Researcher: The target is an NAD-dependent epimerase/dehydratase family protein from Actinomycetes: MSEQGSVLVTGAGGVIGAHAAAEYARRPGWRVRGVSRRTPREAGWEHLAVDLRDADAARDGLAAAADTTHLVFGAYAERPTARELSEVNVGMLRHTLDGLAAAGAPLEHVTLYQGGKAYGAHMGFFNTPAKETDP

The starting antibody Fv, its heavy (HC) and light (LC) chains each numbered sequentially, is: VH: QVQLKESGPGLVAPSQSLSITCTVSGFSLTKYLVNWIRQPPGKGLEWLGMILVKGYALYNSALKSRLSITKDNSKSQVFLKMNSLQTDDTARYYCARTKIGRFSSNAFDYWGQGTLVTVSA VL: DIQMTQTTSSLSASLGDRVTISCRASHDIFNDINWYQQKPDGTLKLLIYYANKLQSGVPSRFSGSGSGTDYSLTISNLEQEDVATYFCQQGKTFPLTFGGGTKLEIK

Co-folded model of the target and the binder:
């Protein structure tokens, strides 16, 4: 069974996000959009410049991605403590999910990639089935 | 079958407000986005804004201060209100549905026939 | 804002001809371009979406091509019913914007 979809990759300006976006972009049948605050100078995929820390900006910006079926969440923020880092990244994830829902995106899968070992235990609640099942 | 139909006032005086209703059938406003587009006589098309499935509206920033887009899901109606009309707001006003699915590109897959609004003293 | 430019405002061709209508975006739009037909009575119909995908119910003589900032709509084997104005529209970013249109006439 070939896997197809429209994937939105957050944190596409970072190492993990850029790798994920590039992997999907090489596969036929996938539409790839990367999201970060700033547009990368030379990306091999379509990009949305959206500040995911801002709930209103996420809602407004992600309306352009209303066809999204797969979310790869790779957003990153530096913070002094693991608690603050977790709270900021959970907030950005919530804004992303709420923005896609407001636009009516037919979301099927969510894959989470979090920075630091403090987030490793959280990687399982939306397991990486899209990444593991890519034809 | 999918249909959209605009109903508007026809003739409006300057400085007054415009209200247009888009009545849809064959699809649910809880699943699809609806847009407003206008075309002045002999000119091109201008996107005015859209209503999201959860009821929040996005607007063309050039017109945002004068526009209000709302909807009633149970009546299958989307509403456009524009304040402070001037003669250059004379146009055919369309409502149109955003295509859903992979590779939809925010295309408008179904359009109403449009309603002409003339702003004249 | 992304500006969409159709430099040819009108075009005349004969029945059976192959015509190409061009559209240029001010920024890379990554194939987020759609094409519409507007009949003389003002009715609008989606022809092509995502640069080259044919909308359901549209005759296969319509096709789209291009990448980056330069895109085209091609009509092969021109028919009388193809007399219309053709618009491109980018779907990448808000506000959604249209080209100025290309009016096609049959001589």
């Amino acid at each position: 069974m070939s896997e197809q979809g429209s994937v939105l990759v957050t944190g596409a300006g970072g190492v993990i996000g850029a790798h994920a976006a590039a992997e999907y972009a090489r596969r036929p049948g996938w539409r790839v959009r990367g999201v970060s605050r700033r547009t990368p100078r030379e990306a091999g995929w379509e990009h949305l410049a959206v500040d995911l820390r801002d709930a209103d900006a996420a809602r407004d910006g992600l309306a352009a991605a209303a066809d999204t079926t797969h979310l790869v969440f790779g957003a990153y923020a530096e913070r002094p403590t693991a608690r603050e880092l977790s709270e900021v990244n959970v907030g950005m994830l919530r804004h992303t999910l709420d923005g896609l829902a407001a636009a009516g995106a037919p979301l099927e899968h969510v894959t989470l990639y979090q920075g630091g070992k403090a987030y490793g235990a959280h990687m399982g609640f939306f397991n990486t089935p899209a990444k593991e099942t890519d034809p | 079958q999918v249909q959209l139909k605009e109903s508007g006032p026809g003739l409006v005086a300057p400085s007054q407000s415009l209200s247009i209703t888009c009545t849809v059938s064959g699809f649910s406003l809880t699943k699809y986005l609806v847009n407003w587009i206008r075309q002045p006589p002999g000119k091109g098309l201008e996107w005015l804004g859209m209503i999201l499935v959860k009821g929040y509206a996005l607007y063309n920033s050039a017109l945002k201060s004068r526009l209000s887009i709302t909807k009633d899901n149970s009546k299958s109606q989307v509403f456009l209100k524009m304040n402070s009309l001037q003669t250059d707001d004379t146009a055919r006003y369309y409502c149109a549905r955003t295509k859903i699915g992979r590779f939809s590109s925010n295309a408008f897959d179904y359009w109403g026939q449009g309603t002409l609004v003339t702003v004249s003293a | 804002d992304i500006q969409m430019t159709q430099t040819t405002s009108s075009l005349s061709a004969s029945l059976g001809d192959r015509v190409t209508i061009s559209c240029r975006a001010s920024h890379d739009i990554f194939n987020d371009i759609n094409w519409y037909q507007q009949k003389p009575d003002g009715t609008l119909k989606l022809l092509i979406y995502y640069a080259n995908k044919l909308q359901s119910g549209v005759p296969s003589r319509f096709s789209g091509s291009g990448s980056g900032t330069d895109y085209s709509l091609t009509i092969s084997n021109l028919e009388q019913e193809d007399v219309a104005t053709y618009f491109c529209q980018q779907g990448k970013t808000f506000p959604l914007t249209f080209g100025g249109g290309t009016k096609l006439e049959i001589k």

Modeller: Every structure and outcome here is a computed prediction, with no experimental confirmation.

Researcher: LC Asp32 forms a salt bridge with target Arg31 and lies near the like-charged target Glu46. Does LC Asp32Glu impair binding?

Modeller: Yes, predicted binding is severely impaired, and the antibody has no reliable placement. The extra methylene may push the charge out of position or toward Glu46. We keep the starting design.

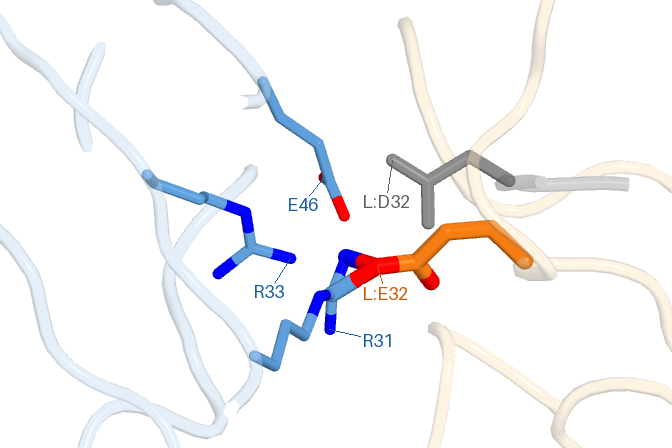
LC Asp32Glu near target Arg31, Arg33 and Glu46, with the old side chain gray, the new one orange and target residues blue. These views use one predicted model apiece and draw its polar contacts as dashes; a bond that most other predictions lack is treated as absent in the text.

Researcher: HC Val53 rests against target Gly104 and makes a backbone-to-backbone hydrogen bond with Ala102. Would HC Val53Ser be worth keeping?

Modeller: No, predicted binding declines. Serine keeps that bond and adds another to the Ala102 backbone, but loses Gly104. Elsewhere, LC Asp32 gains a salt bridge to target Arg33, while HC Tyr56 loses its hydrogen bond to target Arg59, and HC Arg102 loses its bond to target Gln4 and contact with Gly5. Valine's nonpolar bulk probably helps seat the loop.

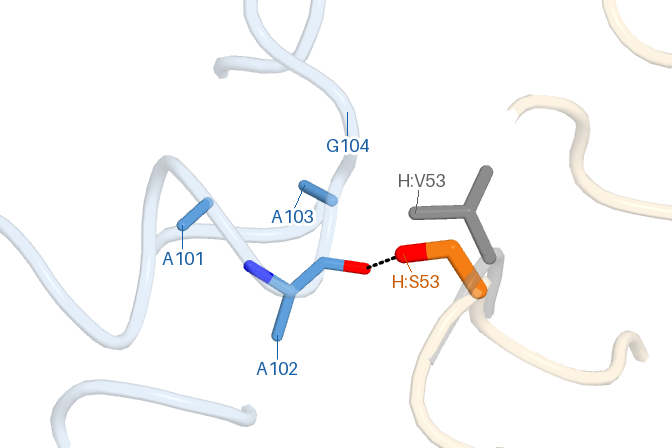
HC Val53Ser beside target Ala101 through Gly104.

Researcher: HC Phe103 lies against target Gly29, Trp30 and Arg31. Would binding suffer with HC Phe103Trp?

Modeller: No, it is predicted to improve, and this becomes the best design so far. Tryptophan contacts Trp30 and Arg31, though no longer Gly29. Its broader ring may cover that strand more effectively.

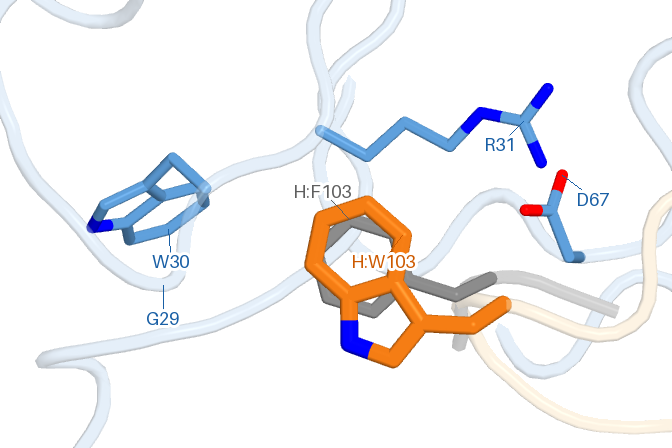
HC Phe103Trp with target Gly29, Trp30, Arg31 and Asp67.

Researcher: In that design, HC Lys54 touches target Ala101 and Ala102, with a backbone hydrogen bond to the latter. Does HC Lys54Tyr make a better or a worse binder?

Modeller: A much worse one in the prediction, with no dependable binding arrangement. A rigid ring may not fit against this helix end as a slender, flexible lysine does.

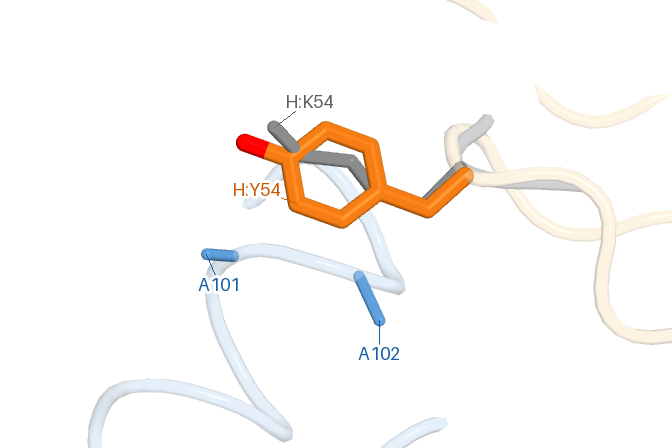
HC Lys54Tyr beside target Ala101 and Ala102.

Researcher: HC Asn106 hydrogen-bonds to the backbone of target Ala64. Is binding better after HC Asn106Leu, or not?

Modeller: Not better; predicted binding is about the same, so asparagine stays. Leucine trades the bond for packing against Ala64, while LC Phe30 loses contact with target Trp45 and LC Lys92 with target Glu46. A similarly shaped nonpolar side chain seems able to compensate for the bond.

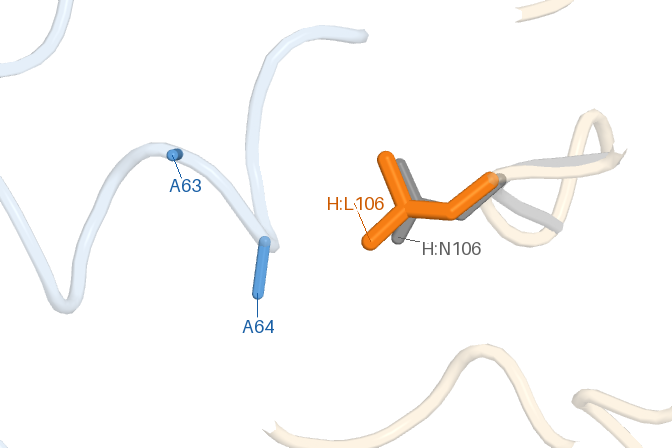
HC Asn106Leu beside target Ala63 and Ala64.

Researcher: HC Leu58 sits against target Asp60. Does HC Leu58Val impair binding?

Modeller: No, it improves predicted binding, and joins HC Trp103 in the best design so far. Valine still touches Asp60, so the contacts don't explain the gain. The shorter side chain may simply fit more easily beside that helix.

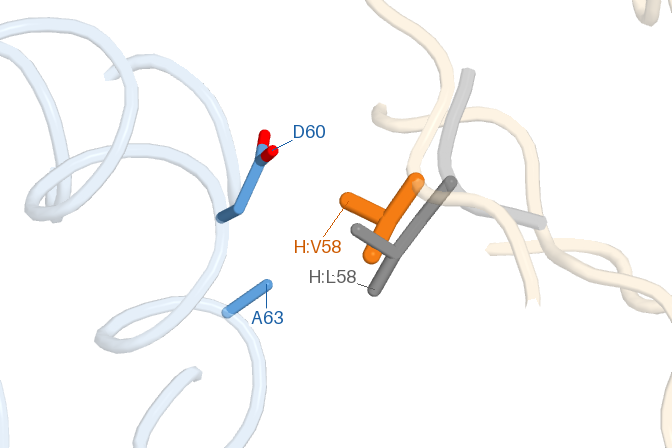
HC Leu58Val near target Asp60 and Ala63.

Researcher: Would HC Asn106Arg be worth adopting, in place of the asparagine bonded to the target's Ala64 backbone?

Modeller: No, predicted binding declines sharply. Arginine keeps a hydrogen bond to that backbone and packs against Ala64, but brings positive charge near target Arg31 and Arg33. Repulsion likely outweighs those contacts.

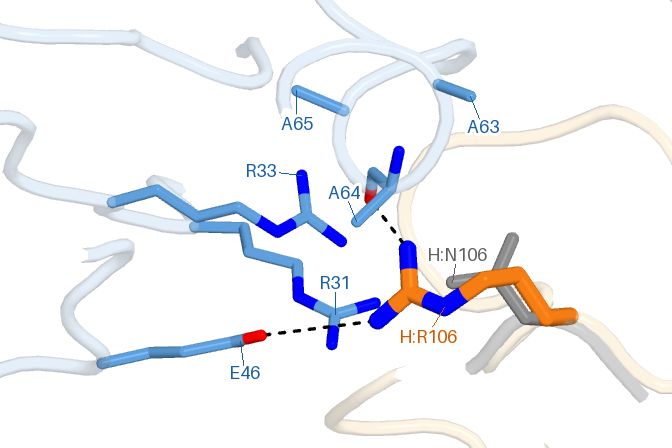
HC Asn106Arg among target Arg31, Arg33, Glu46 and Ala63 through Ala65.

Researcher: Back at LC Asp32, which pairs with target Arg31 near Glu46, would binding suffer with LC Asp32Asn?

Modeller: No, it is expected to hold steady, and we retain aspartate. The amide hydrogen-bonds to both Arg31 and Glu46, probably offsetting the lost salt bridge while relieving repulsion. Taken with the glutamate result, this suggests length matters more here than charge.

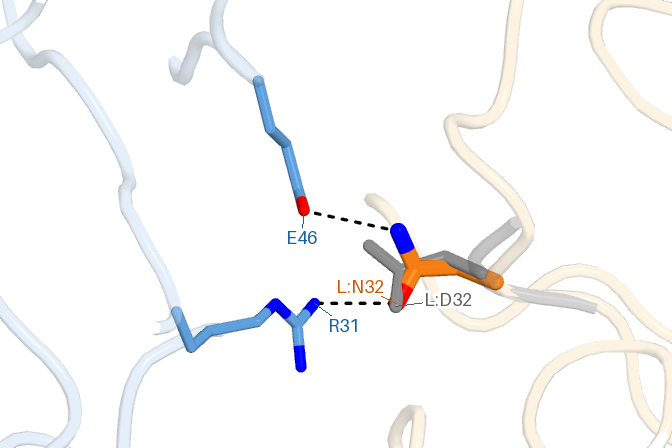
LC Asp32Asn with target Arg31 and Glu46.

Researcher: LC Phe94 covers target Ala63 and Ala64. Is the binder better or worse with LC Phe94Pro?

Modeller: Neither; it is predicted to stay comparable, so phenylalanine remains. Proline only grazes target Asp60 and Ala64. Either the ring contributes little, or proline compensates by stiffening the loop.

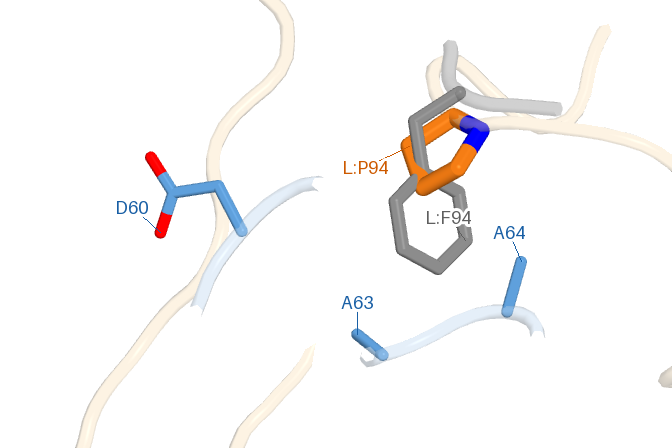
LC Phe94Pro near target Asp60, Ala63 and Ala64.

Researcher: HC Tyr56 now leans on target Arg59 and Ala102. Is binding better after HC Tyr56Trp?

Modeller: No, it is essentially unchanged in the prediction, and tyrosine stays. Tryptophan keeps Arg59 but loses Ala102, and HC Arg102 loses its hydrogen bond to target Gln4. Either aromatic ring seems adequate against the arginine.

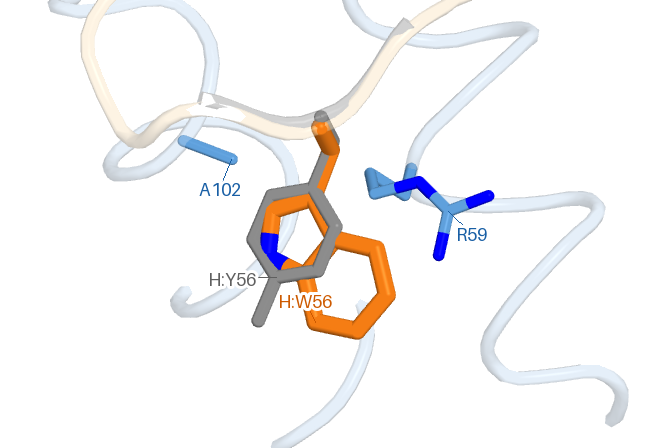
HC Tyr56Trp with target Arg59 and Ala102.

Researcher: Does HC Asn106Val, replacing the amide that bonds to the target's Ala64 backbone, impair binding?

Modeller: Yes, predicted binding is impaired. Valine packs against Ala64 without the hydrogen bond. Leucine did likewise at no net cost, so valine's shorter reach or branching near the backbone is the likelier problem.

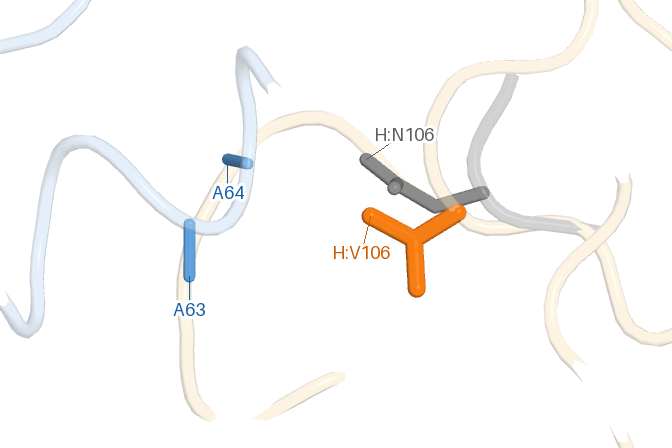
HC Asn106Val beside target Ala63 and Ala64.

Researcher: HC Lys54 has its contacts with target Ala101 and Ala102, including the backbone bond. Would HC Lys54Val be worth keeping?

Modeller: No, predicted binding falls steeply. Valine touches only Ala102, the backbone bond disappears, and HC Tyr56 loses target Ala102 too. With tyrosine also faring badly, the position may need lysine's flexibility or charge, though these mutations can't separate the two.

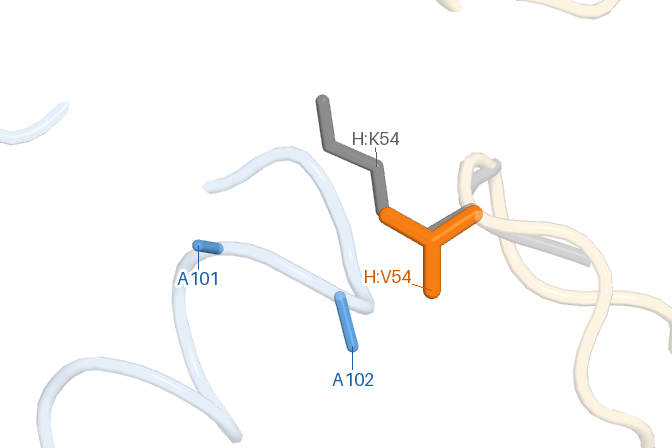
HC Lys54Val beside target Ala101 and Ala102.

Researcher: With HC Asn106Asp, again at the hydrogen bond to the target's Ala64 backbone, would binding suffer?

Modeller: Yes, heavily in the prediction, which yields no trustworthy complex. Aspartate has asparagine's shape but cannot donate a hydrogen bond. Unlike leucine, it offers little nonpolar packing in exchange, and burying its charge is probably costly.

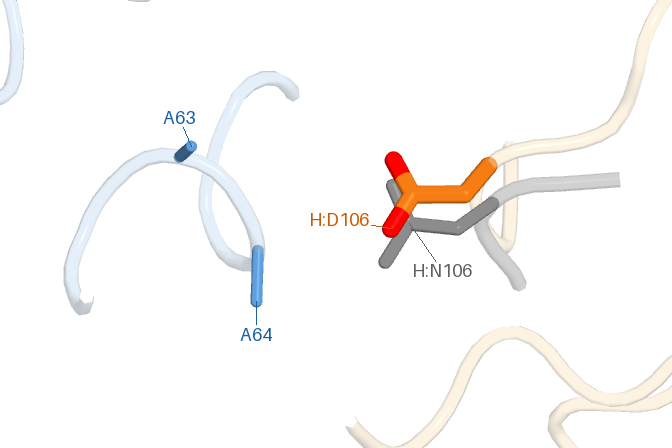
HC Asn106Asp beside target Ala63 and Ala64.

Researcher: LC Phe30 rests on target Trp45 and Glu46. Does LC Phe30Leu give a better or a worse binder?

Modeller: A far worse binder, as modelled. Leucine touches both residues, but LC Lys92 loses its contact with target Glu46 and its hydrogen bond to the His47 backbone. The flat ring may hold the light chain in position against this loop.

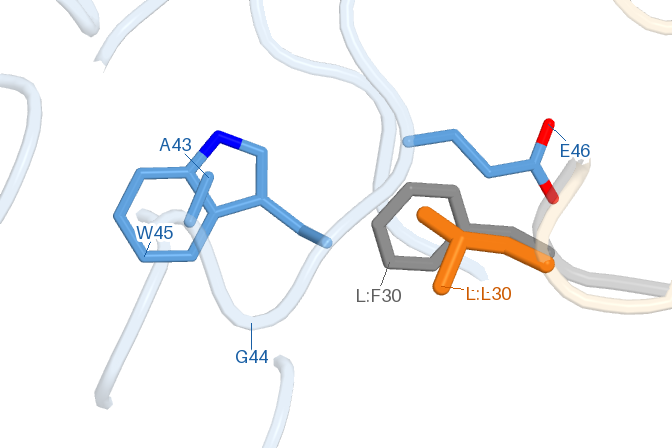
LC Phe30Leu alongside target Ala43, Gly44, Trp45 and Glu46.

Researcher: Which design comes out best overall?

Modeller: The one carrying HC Phe103Trp and HC Leu58Val, which has a confidently modelled interface and is predicted to bind far better than the start: VH: QVQLKESGPGLVAPSQSLSITCTVSGFSLTKYLVNWIRQPPGKGLEWLGMILVKGYAVYNSALKSRLSITKDNSKSQVFLKMNSLQTDDTARYYCARTKIGRWSSNAFDYWGQGTLVTVSA VL: DIQMTQTTSSLSASLGDRVTISCRASHDIFNDINWYQQKPDGTLKLLIYYANKLQSGVPSRFSGSGSGTDYSLTISNLEQEDVATYFCQQGKTFPLTFGGGTKLEIK

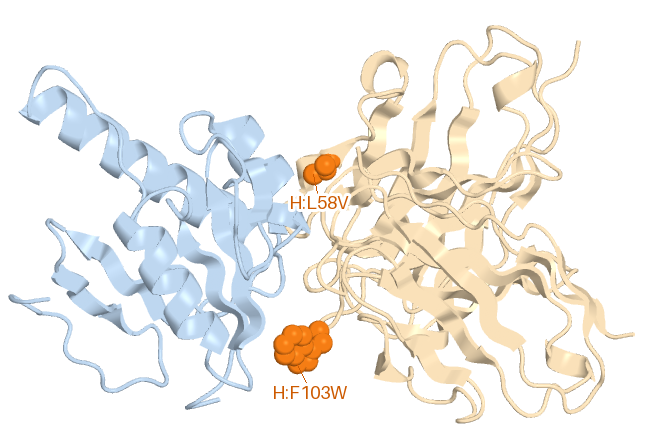
The final complex, with the target pale blue, the binder pale orange and the side chains that differ from the start as orange spheres.

Researcher: What does this target want from a binder?

Modeller: The predictions favor aromatic rings at two places: tryptophan at HC 103 against target Trp30 and Arg31, and phenylalanine at LC 30 against target Trp45 and Glu46. Around target Ala102, they favor HC Val53 and HC Lys54, both bonded through the backbone. Along the target's Arg59 to Ala64 helix, they favor compact valine at HC 58, accept tyrosine or tryptophan at HC 56, and tolerate phenylalanine or proline at LC 94.

LC 32 suits a short polar residue, aspartate or asparagine, between target Arg31 and Glu46. HC 106 suits neutral asparagine or leucine against target Ala64. HC Arg102 and LC Lys92 also supply modelled hydrogen bonds, but neither is varied here.

The predictions argue against either charge or valine at HC 106, glutamate at LC 32, serine at HC 53, tyrosine or valine at HC 54, and leucine at LC 30.